Client: The target is a winged helix-turn-helix transcriptional regulator from Rhodobacterales: MPKHENDENIARALKSLCHPRRIIIMRLLSETKGSELAFRQLQLATGLKNNTLLHHLREMERGWLLTRQRKGPETYYKLSADSLLHSMDLIHEIMNARFHSSQAA

The starting design is an 87-residue minibinder: SEREERRERIAERLFEAFDRFRRLLRKLLSSGGNEQAVFPAFTAFIAPLAPLLAILDSDEEEDEEEVEREEELLEDMDDIIEKLAKQ

Computed backbone of the complex, before any changes:
């Protein structure tokens, strides 16, 4: 996780967070009681192919936007306020490093 | 150049908006706020953020309509932050 080595890509980091399909997934989860849906429910709601949906969910989990929990044969994905704040703290750290190094005015 | 200065100003406004929004969300949760209420606010804030990031990531010059849209998106972000701050 080389956040200090190539953090000049603030726009890329934020863009990774704001991918259109990930916004849709977040909206679907936020509109559901408990902020949780099974993989199958997300697949049906988004219309995405398995590999595409799985890619986004893994990247969102890696970015601390959601957590994963297995419940029997199904895997559920959930938004967590703590995970969300953690993700925002990480992004803020990258942005802060960049802006402090370029603080000319 | 004018393009470079505009992009730097947009990036600065994005950083300030993101930081302020992050602090407000943390304050809401610390005051015993409903965790479920945080997610709609976040998704609303992210919506104008995505097209702004696309503009900053693009090498192409913006036309007058795109410049006007940038200002509208920044205002949308400020409005969302203001709404959250009033909770």
């Amino acid at each position: 996780m080389p956040k200090h080595e190539n953090d000049e890509n603030i726009a890329r980091a934020l863009k990774s967070l704001c991918h259109p399909r990930r916004i849709i997934i977040m909206r679907l989860l936020s509109e559901t009681k408990g902020s949780e849906l099974a993989f199958r429910q997300l697949q049906l709601a988004t219309g995405l192919k398995n590999n595409t949906l799985l890619h986004h969910l893994r990247e969102m989990e890696r970015g601390w936007l959601l957590t994963r929990q297995r419940k029997g044969p199904e895997t559920y994905y959930k938004l967590s306020a703590d995970s969300l704040l953690h993700s925002m703290d990480l992004i803020h750290e990258i942005m802060n490093a960049r802006f402090h190094s370029s603080q000319a005015a | 150049s004018e393009r470079e200065e505009r992009r730097e100003r947009i990036a600065e406004r994005l950083f300030e908006a993101f930081d302020r929004f992050r602090r407000l969300l943390r304050k809401l949760l610390s005051s015993g706020g409903n965790e479920q209420a945080v997610f709609p606010a976040f998704t609303a804030f992210i919506a104008p953020l995505a097209p702004l990031l696309a503009i900053l990531d693009s090498d192409e010059e913006e036309d007058e309509e795109e410049v006007e849209r940038e200002e509208e998106l920044l205002e949308d972000m400020d409005d969302i932050i203001e709404k959250l701050a009033k909770q």

How does it sit?

Consultant: All structures and binding effects here are computed, so treat them as plausible estimates rather than measurements. Two binder helices lie against the target. On the first, F15, F18 and F21 cover a target helix from M88 to F99, while R22 and R26 form salt bridges with target D89. On the second, F39 and F42 meet the surface around target L84, and later residues reach target L14, K15 and C18.

Client: What about L14->N, R22->E and L53->A together? Binder L14 grazes target M95, R22 touches target M88, D89 and H92, and L53 rests on the target's own L14.

Consultant: This variant is a much poorer predicted binder, with no reliable placement on the target. Glutamate probably repels target D89, though losing either leucine could also matter.

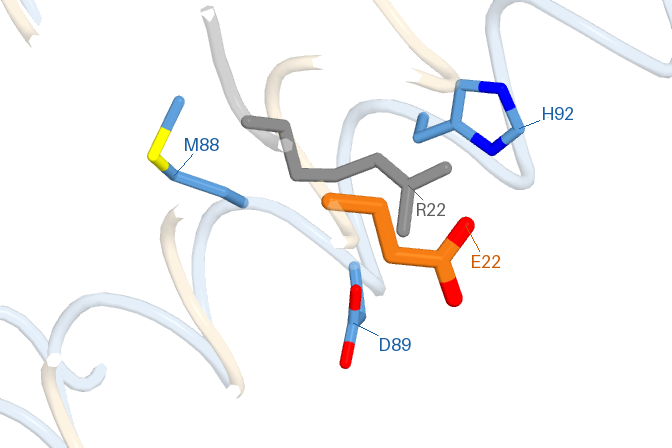
R22->E overlaid on the earlier pose near target M88, D89 and H92, with the old side chain gray, the new orange and target residues blue. Each close-up shows one of several predicted models, with close polar atoms joined by dashes; the text counts only contacts that most of the models share.

Client: And F15->L, F18->M and F42->D? F15 and F18 share target H92 and M95, while F42 contacts target M26, L84 and M88.

Consultant: The combination is predicted to be harmful, and no convincing complex emerges. Removing three rings and putting a charge against nonpolar side chains may both contribute.

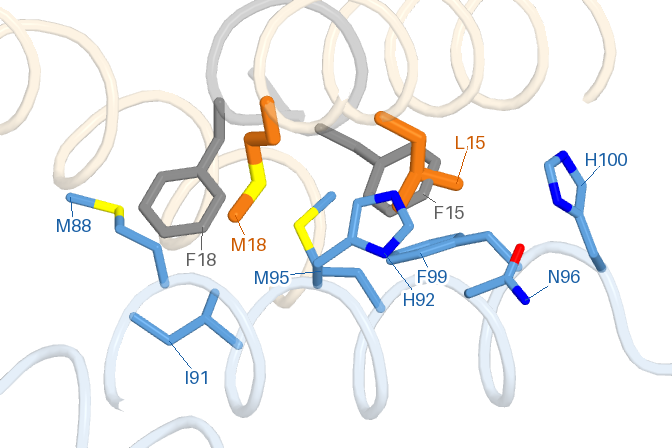
F18->M and F15->L beside target M88, I91, H92, M95 and F99.

Client: Binder L25 only brushes target L84, L85 and M88. What does L25->K do?

Consultant: It is predicted to be very harmful, leaving the binding position uncertain. Despite its light contact, this leucine probably occupies a greasy space where burying a charge is costly.

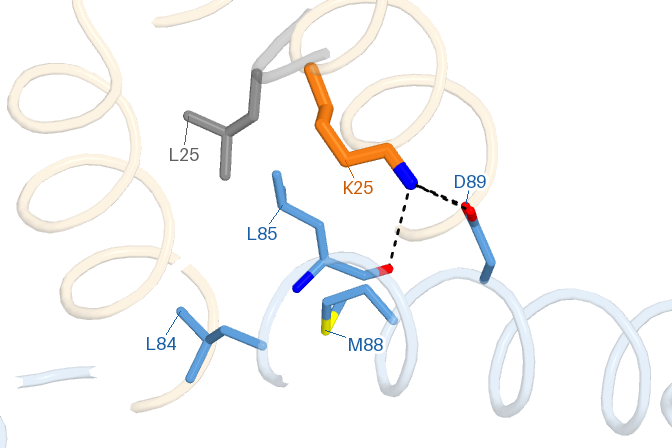
L25->K near target L84, L85, M88 and D89.

Client: What about A54->Q, on the second helix, where alanine has no lasting target contact?

Consultant: Predicted binding is essentially unchanged. Glutamine finds no partner either, so the working design remains the starting one.

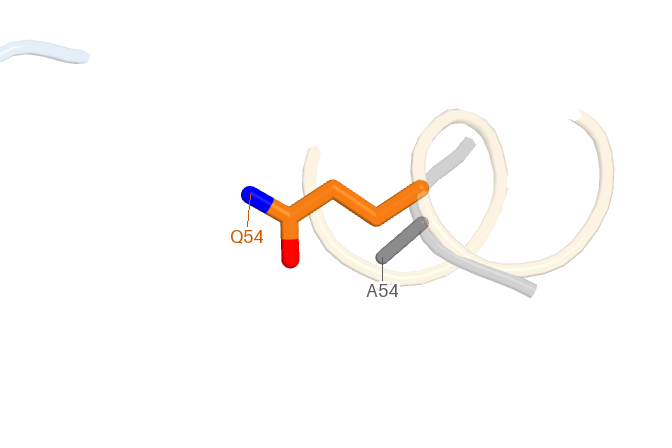
A54->Q with the old binder overlaid on the new pose and no target residue close enough to show.

Client: E8, on the first helix, also lacks a steady target partner. How does E8->K fare?

Consultant: The mutation is predicted to be harmless, but brings no gain and is not kept. Lysine also stays free of the target, which may explain the tolerance.

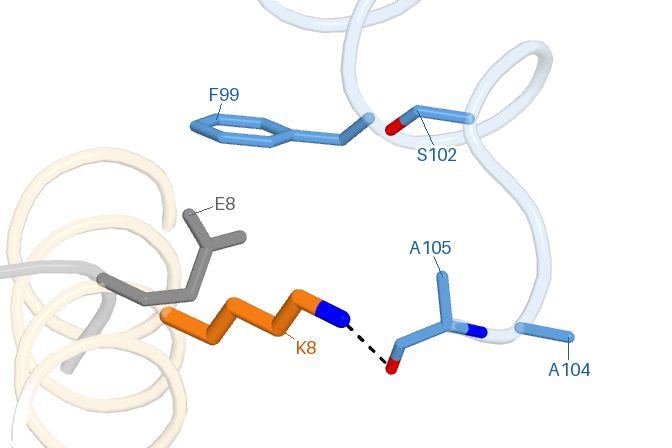
E8->K with target F99, S102, A104 and A105.

Client: What of F39->I, P40->Q and A50->S? F39 sits among target S30, S35, L79, S80, A81 and L84, P40 skims target S30, and A50 touches target C18.

Consultant: This variant is a better predicted binder and becomes the working design. Isoleucine keeps the same neighbors, while Q40 and S50 hydrogen-bond to the backbone of target S30 and L17, respectively. Binder V38 also gains target A81, though F42 loses target M26. The new bonds plausibly help, but no single mutation can take the credit.

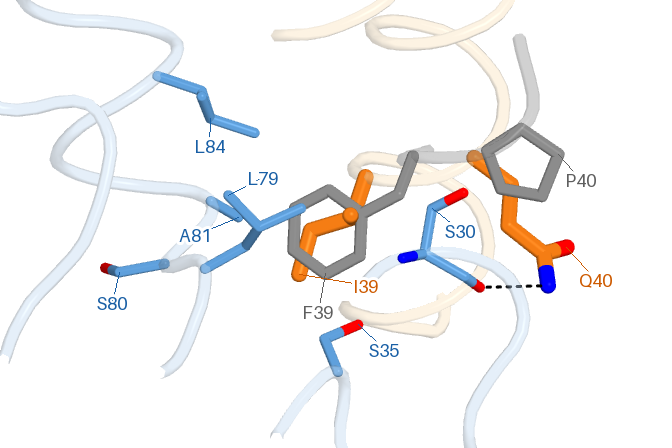
F39->I and P40->Q among target S30, S35, L79, A81 and L84.

Client: Binder E12 lies against target F99. What happens with E12->D?

Consultant: It is predicted to be neutral, and E12 stays. The shorter aspartate loses target F99, suggesting that this particular contact contributes little.

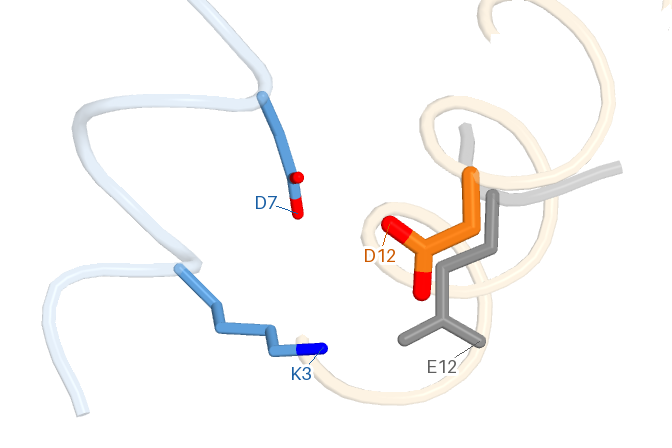
E12->D near target K3 and D7, with the old binder overlaid on the new pose.

Client: And F15->I, L29->I and I39->V? F15 covers target H92, M95, N96 and F99, L29 meets target A81 and L85, and I39 occupies the site around target L79.

Consultant: Together they make a poorer predicted binder. I29 keeps its partners, but I15 loses target H92 and N96 while gaining H100, and V39 loses target S35, S80 and A81. The smaller side chains may fill their sites less well.

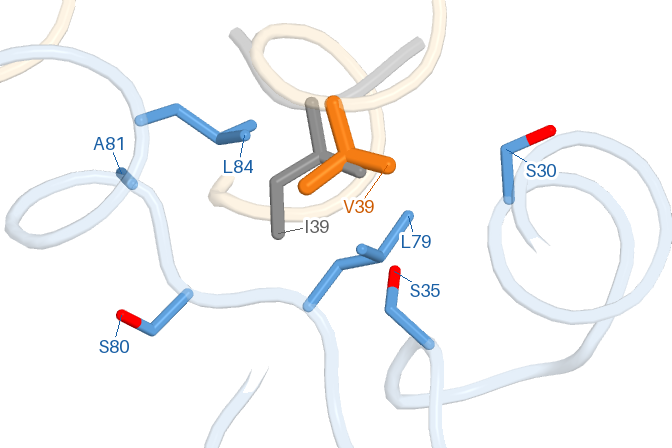
I39->V among target S30, S35, L79, S80, A81 and L84.

Client: How about T43->V, where threonine contacts target M26, R27 and S30?

Consultant: That is predicted to be helpful, and it joins the working design. Valine touches the same residues. Swapping a hydroxyl for a methyl preserves shape and probably suits the target's methionine and the nonpolar stem of its arginine.

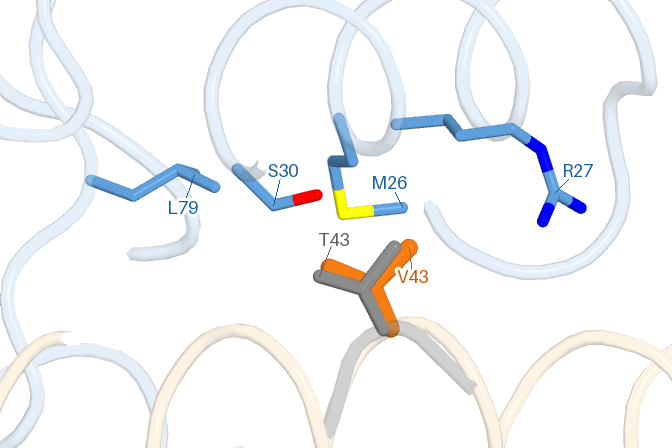
T43->V beside target M26, R27, S30 and L79.

Client: What about A11->V, F15->L and F21->E? A11 touches target F99, F15 spans target H92 to F99, and F21 rests on target M88.

Consultant: The set is predicted to be harmful. All three positions retain their partners, although binder F42 loses target L17. Glutamate beside methionine, or a smaller residue at 15, could make the same contacts less favorable.

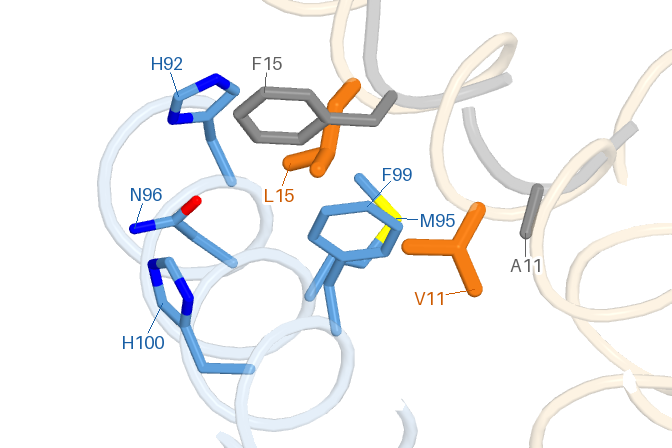
F15->L and A11->V against target H92, M95, N96 and F99.

Client: And I39->F, A47->P and S50->A? I39 sits by target L79 and L84, A47 grazes target R27, and S50 bonds to the backbone of target L17 and C18.

Consultant: The result is a poorer predicted binder. F39 adds target S35, but A50 loses the backbone bonds, P47 has no steady partner, and binder E35 and V38 release target A81. Proline may also distort the helix, so the cause is ambiguous.

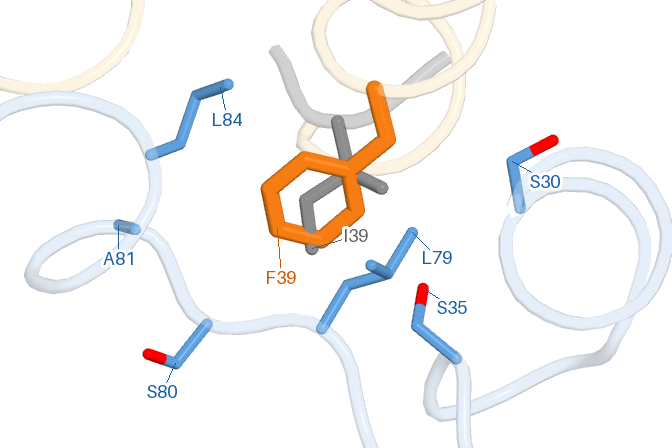
I39->F among target S30, S35, L79, A81 and L84.

Client: Binder D19 hydrogen-bonds to target H92. What does D19->K do?

Consultant: This mutation is predicted to be harmful. Lysine still touches the histidine, but the bond is gone, suggesting that a hydrogen-bond acceptor suits this spot.

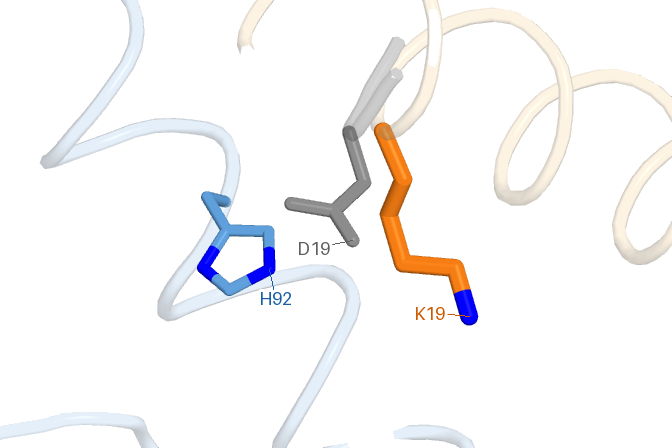
D19->K beside target H92.

Client: What about F15->N alone, where the ring covers target H92, M95, N96 and F99?

Consultant: It gives a poorer predicted binder. Asparagine keeps only target M95 and F99, and gains elsewhere do not compensate. A small polar group probably cannot replace the ring's broad nonpolar face.

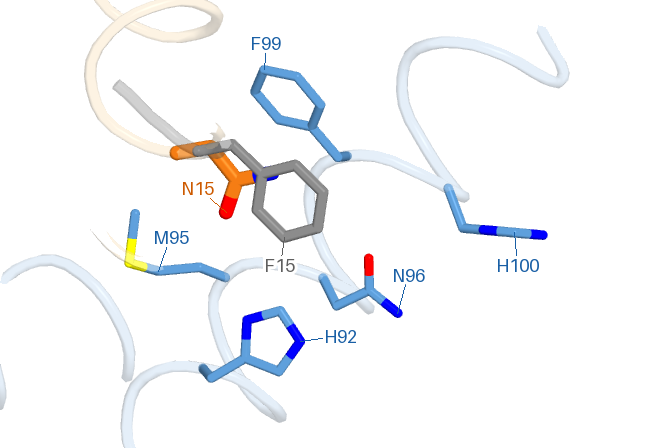
F15->N against target H92, M95, N96, F99 and H100.

Client: Binder F18 nestles against target M88, I91, H92 and M95. How does F18->Y fare?

Consultant: This variant is a better predicted binder and is now the working design. Tyrosine keeps those contacts, reaches target L14 and hydrogen-bonds to the backbone of target M88. Binder E8 also gains a salt bridge with target R98, and R22 a hydrogen bond with target H92. The hydroxyl seems to add an anchor while preserving the ring's fit.

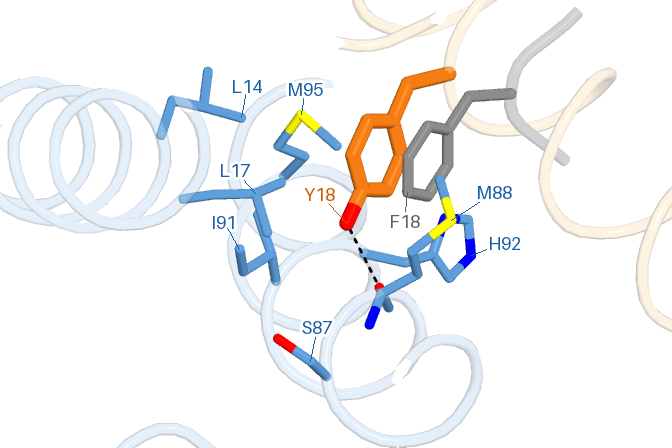
F18->Y among target L14, M88, I91, H92 and M95.

Client: What of L14->Y, I39->S and D59->L? Binder L14 now brushes target L14, I39 contacts target S30, L79, S80, A81 and L84, and D59, in a loop, skims target M1.

Consultant: They are predicted to be very harmful together. Y14 and L59 make no lasting target contact, and S39 retains only target L79. Underfilling the site at 39 is a likely cause, though it is not isolated here.

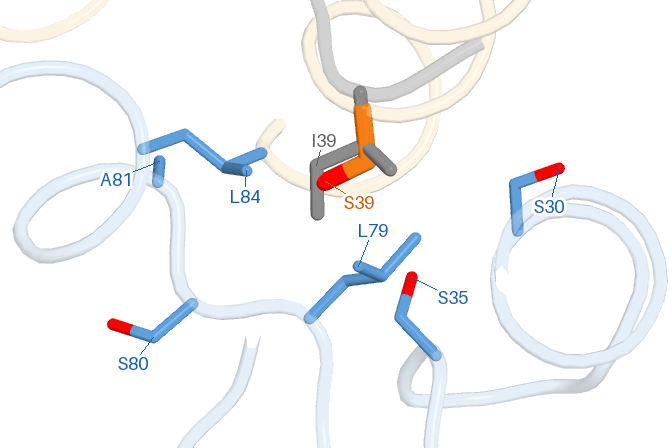
I39->S among target S30, L79, S80, A81 and L84.

Client: And R3->M, early in the first helix, where arginine has no steady target contact?

Consultant: That variant is a poorer predicted binder. Methionine has no partner either, yet binder E8 loses its salt bridge to target R98 and R22 its hydrogen bond to target H92. Contacts at position 3 do not explain this.

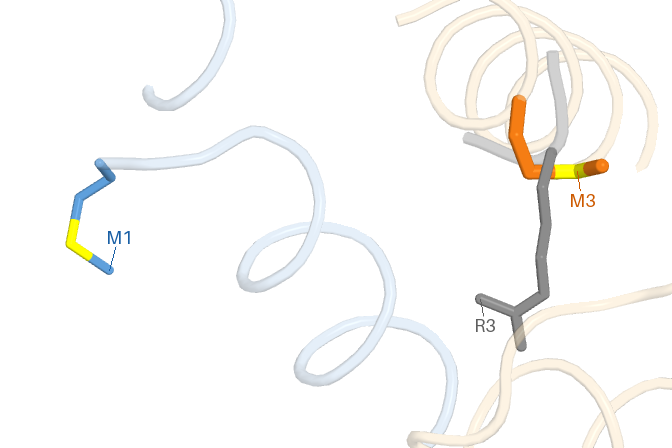
R3->M near target M1.

Client: Which design comes out best overall?

Consultant: The one carrying F18->Y, F39->I, P40->Q, T43->V and A50->S, a far better predicted binder than the start, with a confidently modelled interface: SEREERRERIAERLFEAYDRFRRLLRKLLSSGGNEQAVIQAFVAFIAPLSPLLAILDSDEEEDEEEVEREEELLEDMDDIIEKLAKQ

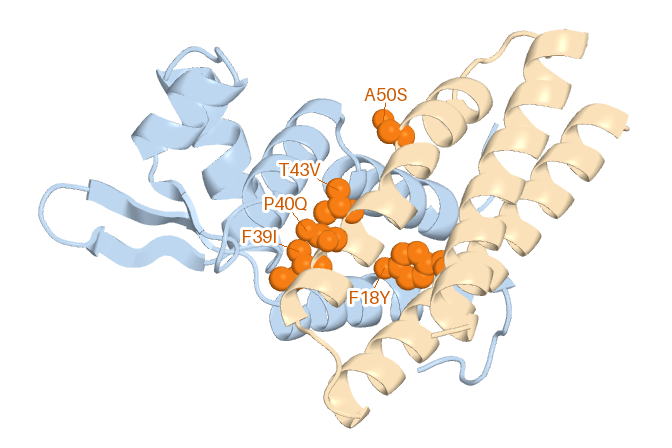
The final complex, with the target pale blue, the binder pale orange and side chains that differ from the start as orange spheres.

Client: So what does this target want from a binder?

Consultant: The predictions favor a nonpolar core edged with hydrogen bonds. On the binder's first helix, that means phenylalanine at 15 and tyrosine at 18 against the target's M88 to F99 stretch, leucine at 25, and an acceptor at 19 for target H92. Arginines at 22 and 26 complement target D89.

On the second helix, they favor valine at 43 beside F42, and, as a group, isoleucine at 39 with glutamine at 40 and serine at 50, the latter two bonding to target backbone.

They disfavor a charge at binder position 25, lysine at 19 and a small polar residue at 15. Less certainly, because those mutations come in combinations, they argue against acids at 21, 22 or 42, shrinking 39, and proline at 47.